# A minibinder against a Paenibacillus diguanylate cyclase

The binder covered a mostly helical surface of the diguanylate cyclase from Paenibacillus sp. CAA11. Aromatic and aliphatic side chains formed the middle of this surface, with charged residues around the rim and a loop along one side. All structures and outcomes below came from computational prediction, and none was measured in a lab.

Target sequence: MCSLRKKHEETYAHCVRVAMLAEKLADQIELSEKEKKSLMRGCFLHDIGKIMIPTEILDHKGKLNDTQWKIMKLHPVLGSEIVGAHPGIEEEIVLTVLHHHERWDGMGYPYNLRGEEIPFFSRVCAVVDAFDSMLSDRPYKKRKTIEDAKAELKKGMASQFDASLVDIFLDMPNEVLDIY

Starting binder, 71 residues: MISFKDLLDNPDSPFLIIFILLLYFEAAKKNGDKEAIKELKDFLRKALSNMPPKQRKLNIKVIRLFFPDFE

Predicted complex (target, then binder):
Amino acid sequence: MCSLRKKHEETYAHCVRVAMLAEKLADQIELSEKEKKSLMRGCFLHDIGKIMIPTEILDHKGKLNDTQWKIMKLHPVLGSEIVGAHPGIEEEIVLTVLHHHERWDGMGYPYNLRGEEIPFFSRVCAVVDAFDSMLSDRPYKKRKTIEDAKAELKKGMASQFDASLVDIFLDMPNEVLDIY
Amino acid sequence: MISFKDLLDNPDSPFLIIFILLLYFEAAKKNGDKEAIKELKDFLRKALSNMPPKQRKLNIKVIRLFFPDFE
Repeated sequence: MCSLRKKHEETYAHCVRVAMLAEKLADQIELSEKEKKSLMRGCFLHDIGKIMIPTEILDHKGKLNDTQWKIMKLHPVLGSEIVGAHPGIEEEIVLTVLHHHERWDGMGYPYNLRGEEIPFFSRVCAVVDAFDSMLSDRPYKKRKTIEDAKAELKKGMASQFDASLVDIFLDMPNEVLDIY
Repeated sequence: MISFKDLLDNPDSPFLIIFILLLYFEAAKKNGDKEAIKELKDFLRKALSNMPPKQRKLNIKVIRLFFPDFE
């Protein structure tokens, strides 16, 4: 019970930071104020589907087995259904949530979208989500420095991530990215 | 669908509740559910008051993405 509450608090805090990082990346791109707000909403909501994941999987310590991993992989679909059921949420936000785990190389989920088939906001979300995950303190894992996290993003260019978005992200000063 | 009263009375995951409530804000305003809006605002203010000032500022910014008039 206490461990599950801490996991939900960590998920929420992560989503807040991902939305803030998305704004910073969007400031380097020609997006309208409306588009920037939609991106930030999608990035904030990206992990909401985890509320439907069984607690024993969500709070699991160590590696998930193949069955648990298949269930965890449902959270983008589950999240998109939650978000899509609400009036006033644009389709673009629903797609951001649905596709935030697609990979540029087509090896992601849930639909193995490749390259520019992946919605643009989902490609942004993937970069900032990965960056925040590397800088966050986690049980059993020491967080990386900003420079180490940038180096890991660079390794993922054109495989996990849209390389043009990583290039833009890497050019931002560390001071701008330090919301930790 | 989870009722607002059940959601607000559950102390186990207040931040998870914020996820859901922010999603429903515009619908509650549109339906004219003034009691739900009031309870939601009161809950958010209480949750924010329990945060360090730096976290509070970030969270207010996120809340205003969905509820621009939030004070």

In the starting model, the binder's helix 2 laid Phe19, Leu22 and Leu23 across a hydrophobic patch that included target Phe44, Leu45 and Ile48. Helix 4 reached target Tyr12, Val16, Met20 and Arg41, among others. Each round added mutations to the template, meaning the best design up to that point.

## Round 1: S3T/D12Y

After S3T/D12Y, the predicted affinity for the target was lower. Both positions lay in binder loops, where Ser3 had made no consistent contact and Asp12 had only grazed target Arg5. The variant could not be placed reliably on the target, and such sparse original contacts did not explain why. The starting design remained the template.

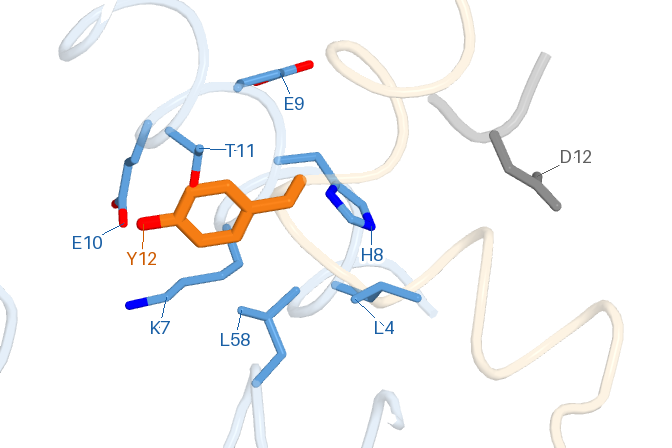
D12Y, with the variant laid onto the earlier pose, showing the old side chain in gray, the new one in orange, and target residues including Lys7, His8 and Glu9 in blue. Throughout, dashed lines are the polar contacts of just the one model drawn; the text goes by what most predictions agree on, which may be fewer bonds.

## Round 2: F19M/A27S

The binder with F19M/A27S was predicted to outbind the template. On helix 2, Phe19 had sat against target Tyr12, Cys15, Phe44 and Ile48. Methionine kept these partners and added Leu45, perhaps because its flexible chain followed the hydrophobic surface better than a rigid ring.

Binder Ser27 brushed target His86 as well as Pro87. Elsewhere, binder Ser13 gained a hydrogen bond to target His8, and binder Ile20 met target Ile48. Neither mutation was tested alone, and both were carried forward.

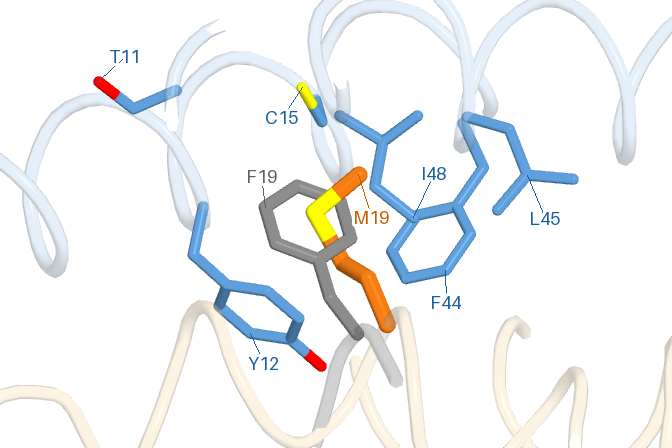
F19M among target Tyr12, Cys15, Phe44, Leu45 and Ile48.

## Round 3: E26A/N59T

Model output for E26A/N59T indicated impaired binding. On helix 2, alanine exchanged the salt bridge between binder Glu26 and target Arg41 for contact with the target loop at Gly88 and Ile89. On helix 4, Thr59 still hydrogen-bonded to target Tyr12 but no longer rested against it as asparagine had. The bond from binder Ser13 to target His8 also disappeared. Either mutation could have been responsible, and the pair was dropped.

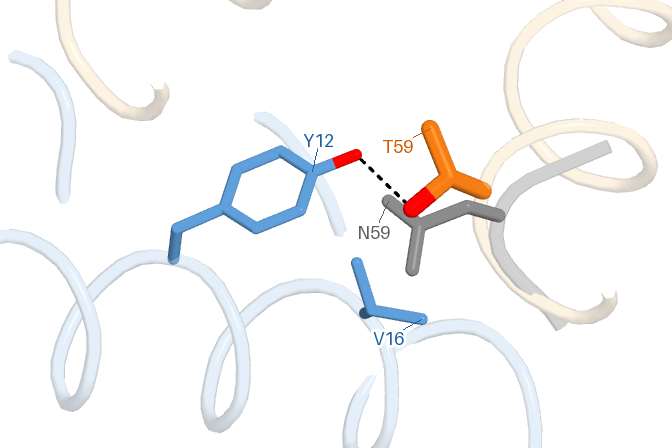
N59T beside target Tyr12 and Val16.

## Round 4: M1Q/N59T

The computed affinity conferred by M1Q/N59T trailed that of the template. The binder's first residue had no lasting target contact in either form. This time Thr59 kept both the hydrogen bond and the packing with target Tyr12, while binder Pro14 lost target Arg5. Its presence in two losing variants made N59T the likely liability, although its own contacts gave no clear reason. The template was unchanged.

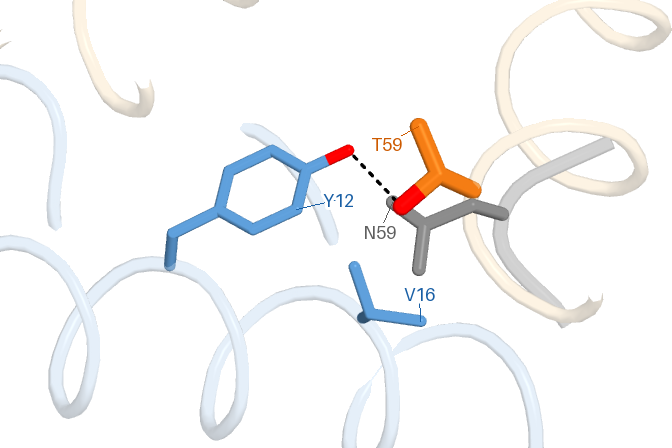
N59T with target Tyr12 and Val16 drawn nearby.

## Round 5: D12E/M19K

After D12E/M19K, the modelled affinity was far lower. Binder position 12 merely moved its glancing contact from target Arg5 to His8. Lys19 still lay against target Tyr12, Cys15, Phe44 and Ile48 but lost Leu45, and binder Ser13 and Pro14 let go of target His8 and Arg5, respectively. Lysine resembles methionine in reach, so the probable cost was drawing its charge out of water into a nonpolar site. Neither mutation was kept.

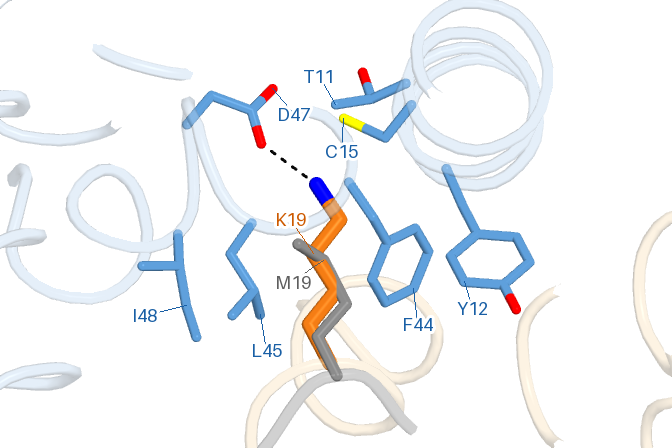
M19K surrounded by target Tyr12, Cys15, Phe44, Leu45 and Ile48.

## Round 6: F15G/L16I/A47V/L58E

The binder with F15G/L16I/A47V/L58E outbound the template in the prediction. Near the start of helix 2, Phe15 had leaned on target Glu9 and Tyr12, whereas glycine made a backbone hydrogen bond to Glu9. Binder Ile16 kept target His8 and Ile51 but not Thr11. In the preceding loop, binder Asp12 now hydrogen-bonded to target His8, and binder Ser13 switched its bond from His8 to Glu9.

Binder Val47, on helix 3, stayed out of the interface, and L58E on helix 4 gave up contact with target Met20. Removing the ring at position 15 may have let the loop settle closer, but no single mutation could be credited. All four entered the template.

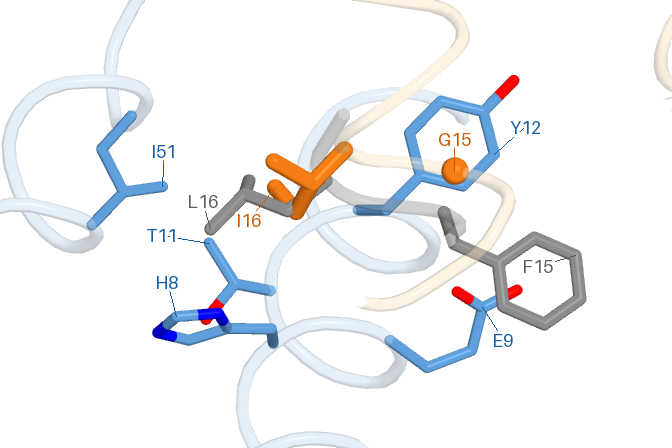
L16I and F15G near target His8, Glu9, Thr11, Tyr12 and Ile51.

## Round 7: S13Q/N59I

For S13Q/N59I, the model returned severely impaired binding. In the template, binder Ser13 had hydrogen-bonded to target Glu9, and binder Asn59 to target Tyr12. The variant had no trustworthy placement, so its contacts could not be read. An isoleucine side chain cannot hydrogen-bond and glutamine is much longer than serine, so both polar anchors may have been disturbed. The pair was discarded.

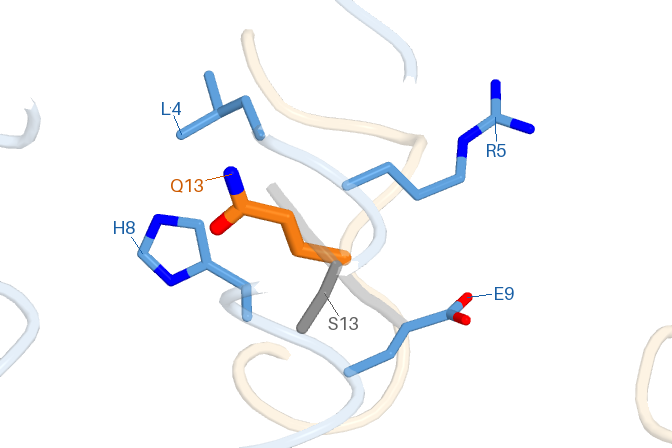
S13Q near target Leu4, Arg5, His8 and Glu9.

## Round 8: G15P/I16Y/I20K/L22V

The affinity expected from G15P/I16Y/I20K/L22V fell far behind that of the template. All four mutations were on helix 2. Pro15 touched target His8 and Glu9 but lost glycine's backbone hydrogen bond, consistent with proline's lack of an amide hydrogen. The bulkier Tyr16 added target Thr11, Lys20 only skimmed target Ile51 as isoleucine had, and the shorter Val22 nearly lost target Phe44.

The binder shifted as a whole, and its Ser13 came away from target His8 and Glu9. New helix 4 contacts with target Met20 and Glu23 apparently did not compensate, and the template stood.

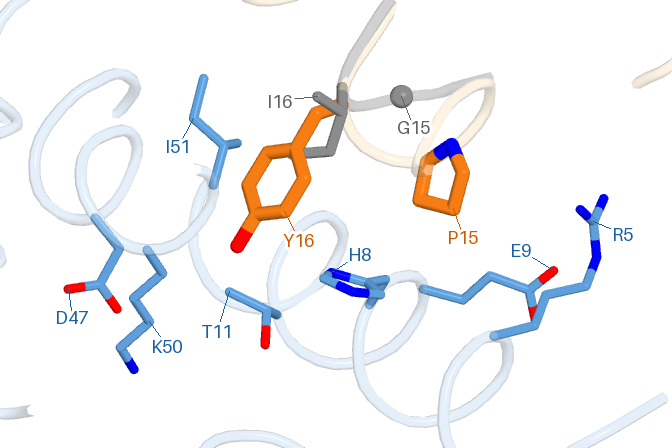
I16Y and G15P with target His8, Glu9, Thr11 and Ile51.

## Round 9: S13D/E26M

After S13D/E26M, the predicted affinity dropped sharply. Binder Met26 lay against target Ile89, just as glutamate did in the current template. Binder Asp13, however, left target Glu9 and bonded to the backbone of Lys7 and His8. The hydrogen bonds from binder Asp12 and Gly15 were lost too. Repulsion between the new aspartate and target Glu9 plausibly rearranged this polar network. Both mutations were left behind.

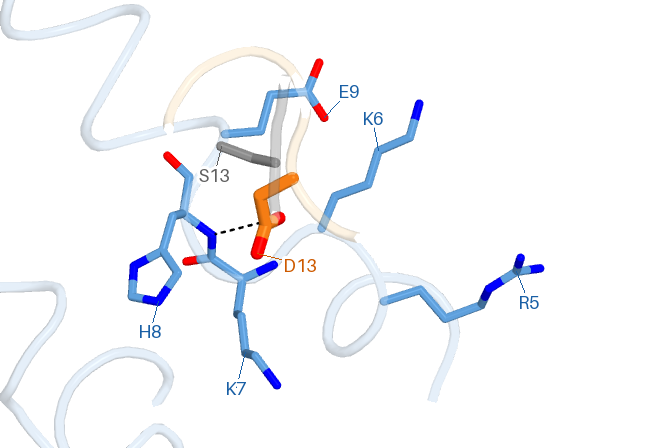
S13D alongside target residues Arg5 through Glu9.

## Round 10: E26A/V62M

The binder with E26A/V62M was computed to bind more tightly than the template. Its Ala26 fitted against target Gly88 as well as Ile89, and on helix 4, Met62 covered target Val16 and Phe44 as valine had. Binder Lys61 gained a salt bridge to target Glu23 and binder Pro14 met target Glu9, while binder Leu65 lost packing against target Lys37 and Arg41.

Methionine may have filled the hydrophobic space more fully, though its effect was not isolated. The result also suggested that E26A had not been the main problem in round 3. Both mutations joined the template.

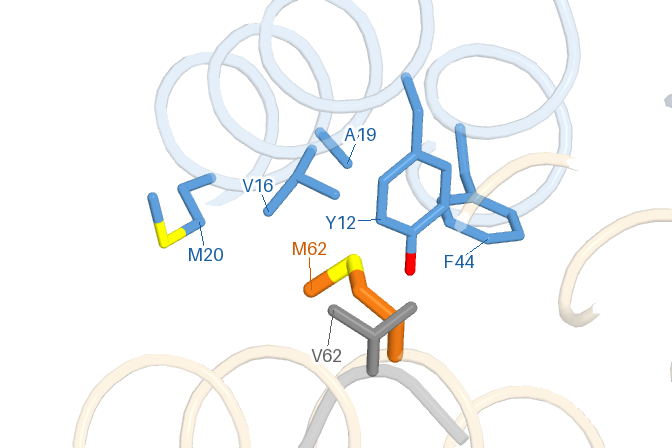
V62M near target Val16, Ala19, Met20 and Phe44.

## Round 11: I20V/K61R

Model output for I20V/K61R showed essentially unaltered binding. Shortening binder Ile20 removed only a marginal contact with target Ile51, and binder Arg61 preserved lysine's salt bridge to target Glu23. Either positive side chain appeared to suit this part of the rim. With no clear gain, the template was retained.

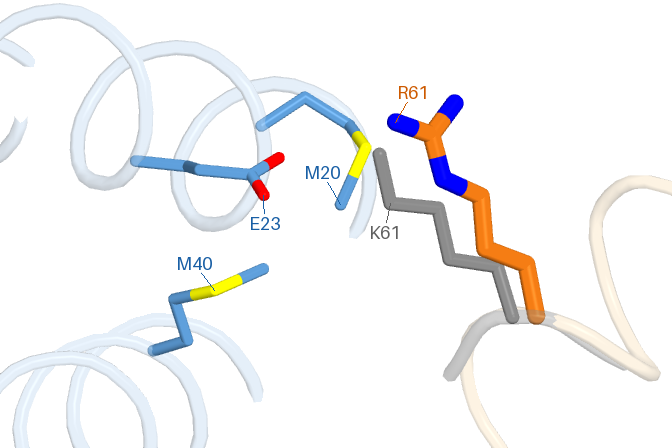
K61R with target Met20, Glu23 and Met40.

## Round 12: S13E/I20V

The predicted affinity with S13E/I20V lagged behind that of the template. Binder Glu13 formed a salt bridge to target Lys7 and a hydrogen bond to His8, but it sat close to the negative charge of target Glu9. Binder Asp12 also lost its hydrogen bond to target His8. Binder Val20 again made no stable contact and had seemed harmless in round 11, which pointed to S13E as the cause. The variant was set aside.

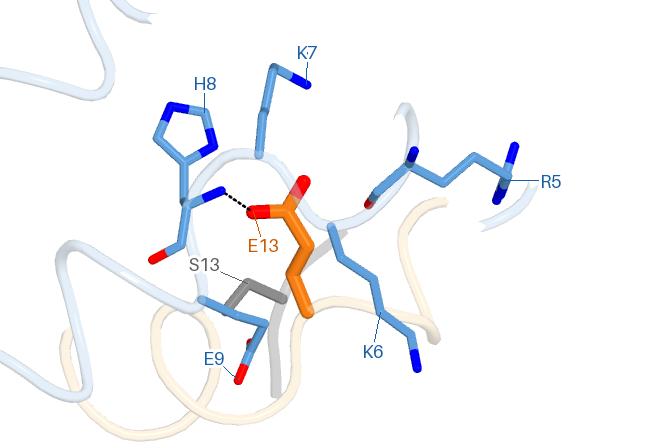
S13E beside target Arg5, Lys7, His8 and Glu9.

## Round 13: S13N/F66M

After S13N/F66M, the computed affinity was much lower. Binder Asn13 touched target His8 but not Glu9, and the neighboring Asp12 again lost its hydrogen bond. On helix 4, Phe66 had covered target Arg41, Phe44 and Leu45, whereas methionine reached only Arg41. Either loss could have mattered. Since asparagine is neutral, its failure to hold Glu9 suggested that size counted at binder position 13 as well as charge. Neither mutation was adopted.

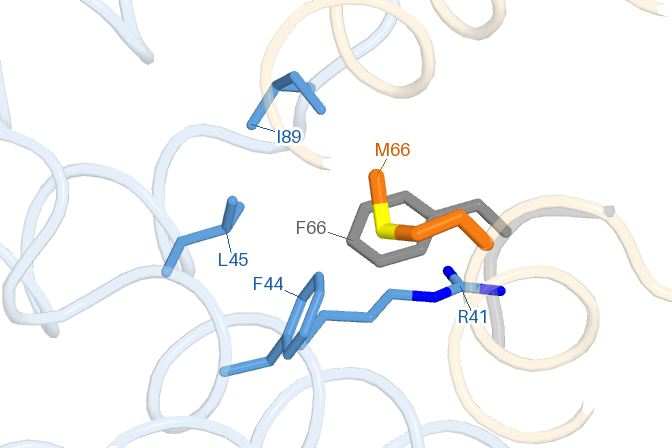
F66M with target Arg41, Phe44, Leu45 and Ile89.

## Round 14: Q55K/L65E

The binder with Q55K/L65E was predicted to underperform the template by a wide margin. On helix 4, Gln55 had made no regular contact, while Leu65 had rested on target Met40 and made a backbone hydrogen bond to Arg41. No dependable bound arrangement emerged for the variant. Replacing an interface leucine with a charge seemed the likelier cause, and the template stayed as it was.

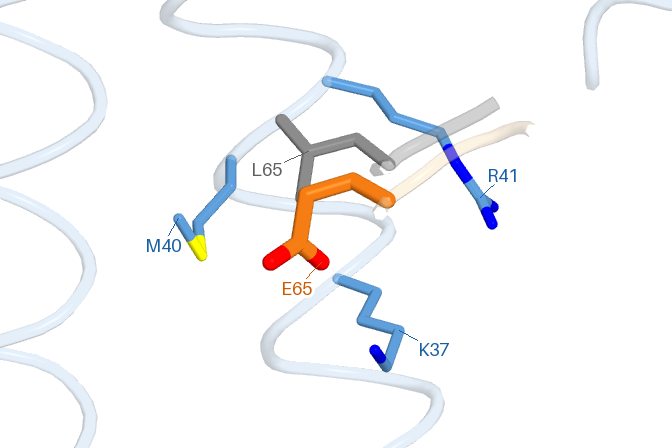
L65E near target Lys37, Met40 and Arg41, with the variant superimposed on the earlier pose.

## Round 15: A26V/L65F

The model gave A26V/L65F strongly impaired binding. Binder Val26 still met target Gly88 and Ile89, and binder Phe65 kept both target Met40 and the backbone bond to Arg41. Farther away, binder Asp12 lost its bond to target His8 and binder Pro14 left target Glu9. The local contacts did not explain so large a drop, although the extra bulk may have altered how the binder sat. The pair was rejected.

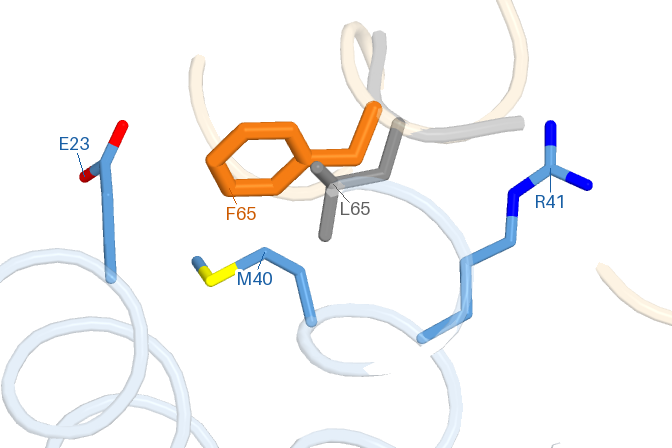
L65F with target Glu23, Met40 and Arg41.

## Round 16: D12S/Y24A/A26I/K61P

The modelled affinity conferred by D12S/Y24A/A26I/K61P fell short of the template's. Binder Ser12 lost the hydrogen bond to target His8, and Ala24 retained little of tyrosine's contact with target His86. Binder Ile26 kept target Gly88 and Ile89, but binder Leu23 and Ser27 lost their hydrogen bonds to His86. Pro61 removed the salt bridge to target Glu23 and may have strained helix 4. The decline could not be assigned to one mutation, and none was kept.

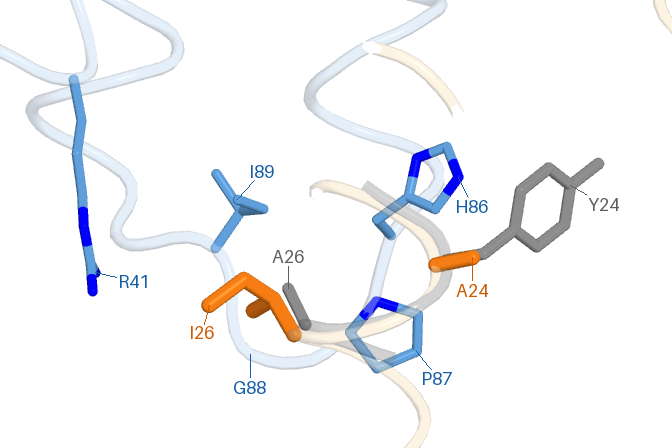
A26I and Y24A by target Arg41 and His86 through Ile89.

## Round 17: I18E/M19L/L22E/F66V

After I18E/M19L/L22E/F66V, the expected affinity was far lower. Binder Ile18 had only brushed target Tyr12, but binder Met19, Leu22 and Phe66 had all converged on target Phe44. The variant's position on the target was too uncertain to interpret. Adding charge to helix 2 while reshaping position 19 and shrinking position 66 probably undid the hydrophobic center. The template was kept.

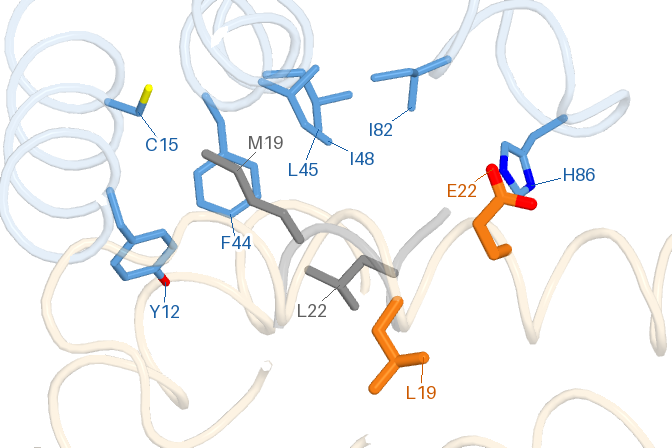
M19L and L22E near target Tyr12, Phe44, Leu45 and Ile48, with the variant overlaid on the earlier pose.

## The final design

The best design was the template from round 10, carrying F15G/L16I/F19M/E26A/A27S/A47V/L58E/V62M. It was predicted to bind far better than the starting design, and its interface was modelled with confidence.

Final sequence: MISFKDLLDNPDSPGIIIMILLLYFASAKKNGDKEAIKELKDFLRKVLSNMPPKQRKENIKMIRLFFPDFE

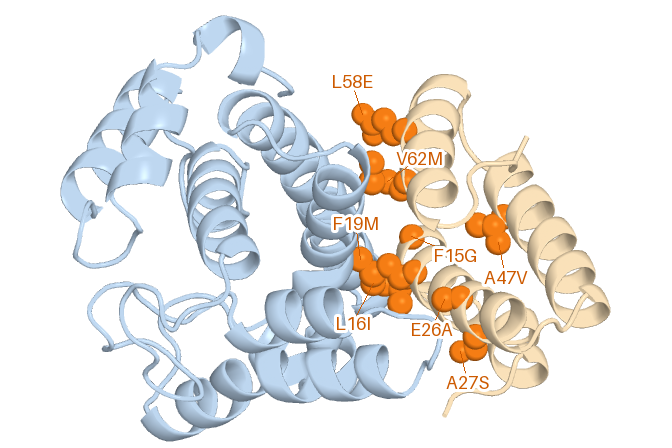
The final complex, with the target in pale blue, the binder in pale orange and side chains that differ from the start as orange spheres.

## What the predictions favored

The predictions favored nonpolar side chains over the patch around target Phe44. Binder Met19, Leu22, Leu23, Met62 and Phe66 carried this center, flanked by Ile16 and Leu65. At the target's His86 loop, they favored binder Tyr24 together with the small Ala26 and Ser27.

The preferred rim was polar and closely fitted. Binder Asp12 and Ser13 bonded to target His8 and Glu9, with glycine nearby at position 15, and every variant that replaced Ser13 fared worse. Binder Asn59 suited target Tyr12, and either lysine or arginine at position 61 paired with target Glu23.

Because mutations came in groups, these preferences were inferences. On that basis, the predictions argued against charge at binder positions 19, 22 and 65, acidic or larger residues at 13, threonine or isoleucine at 59, proline at 15 or 61, added bulk at 26 and 65, and loss of the aromatic ring at 66.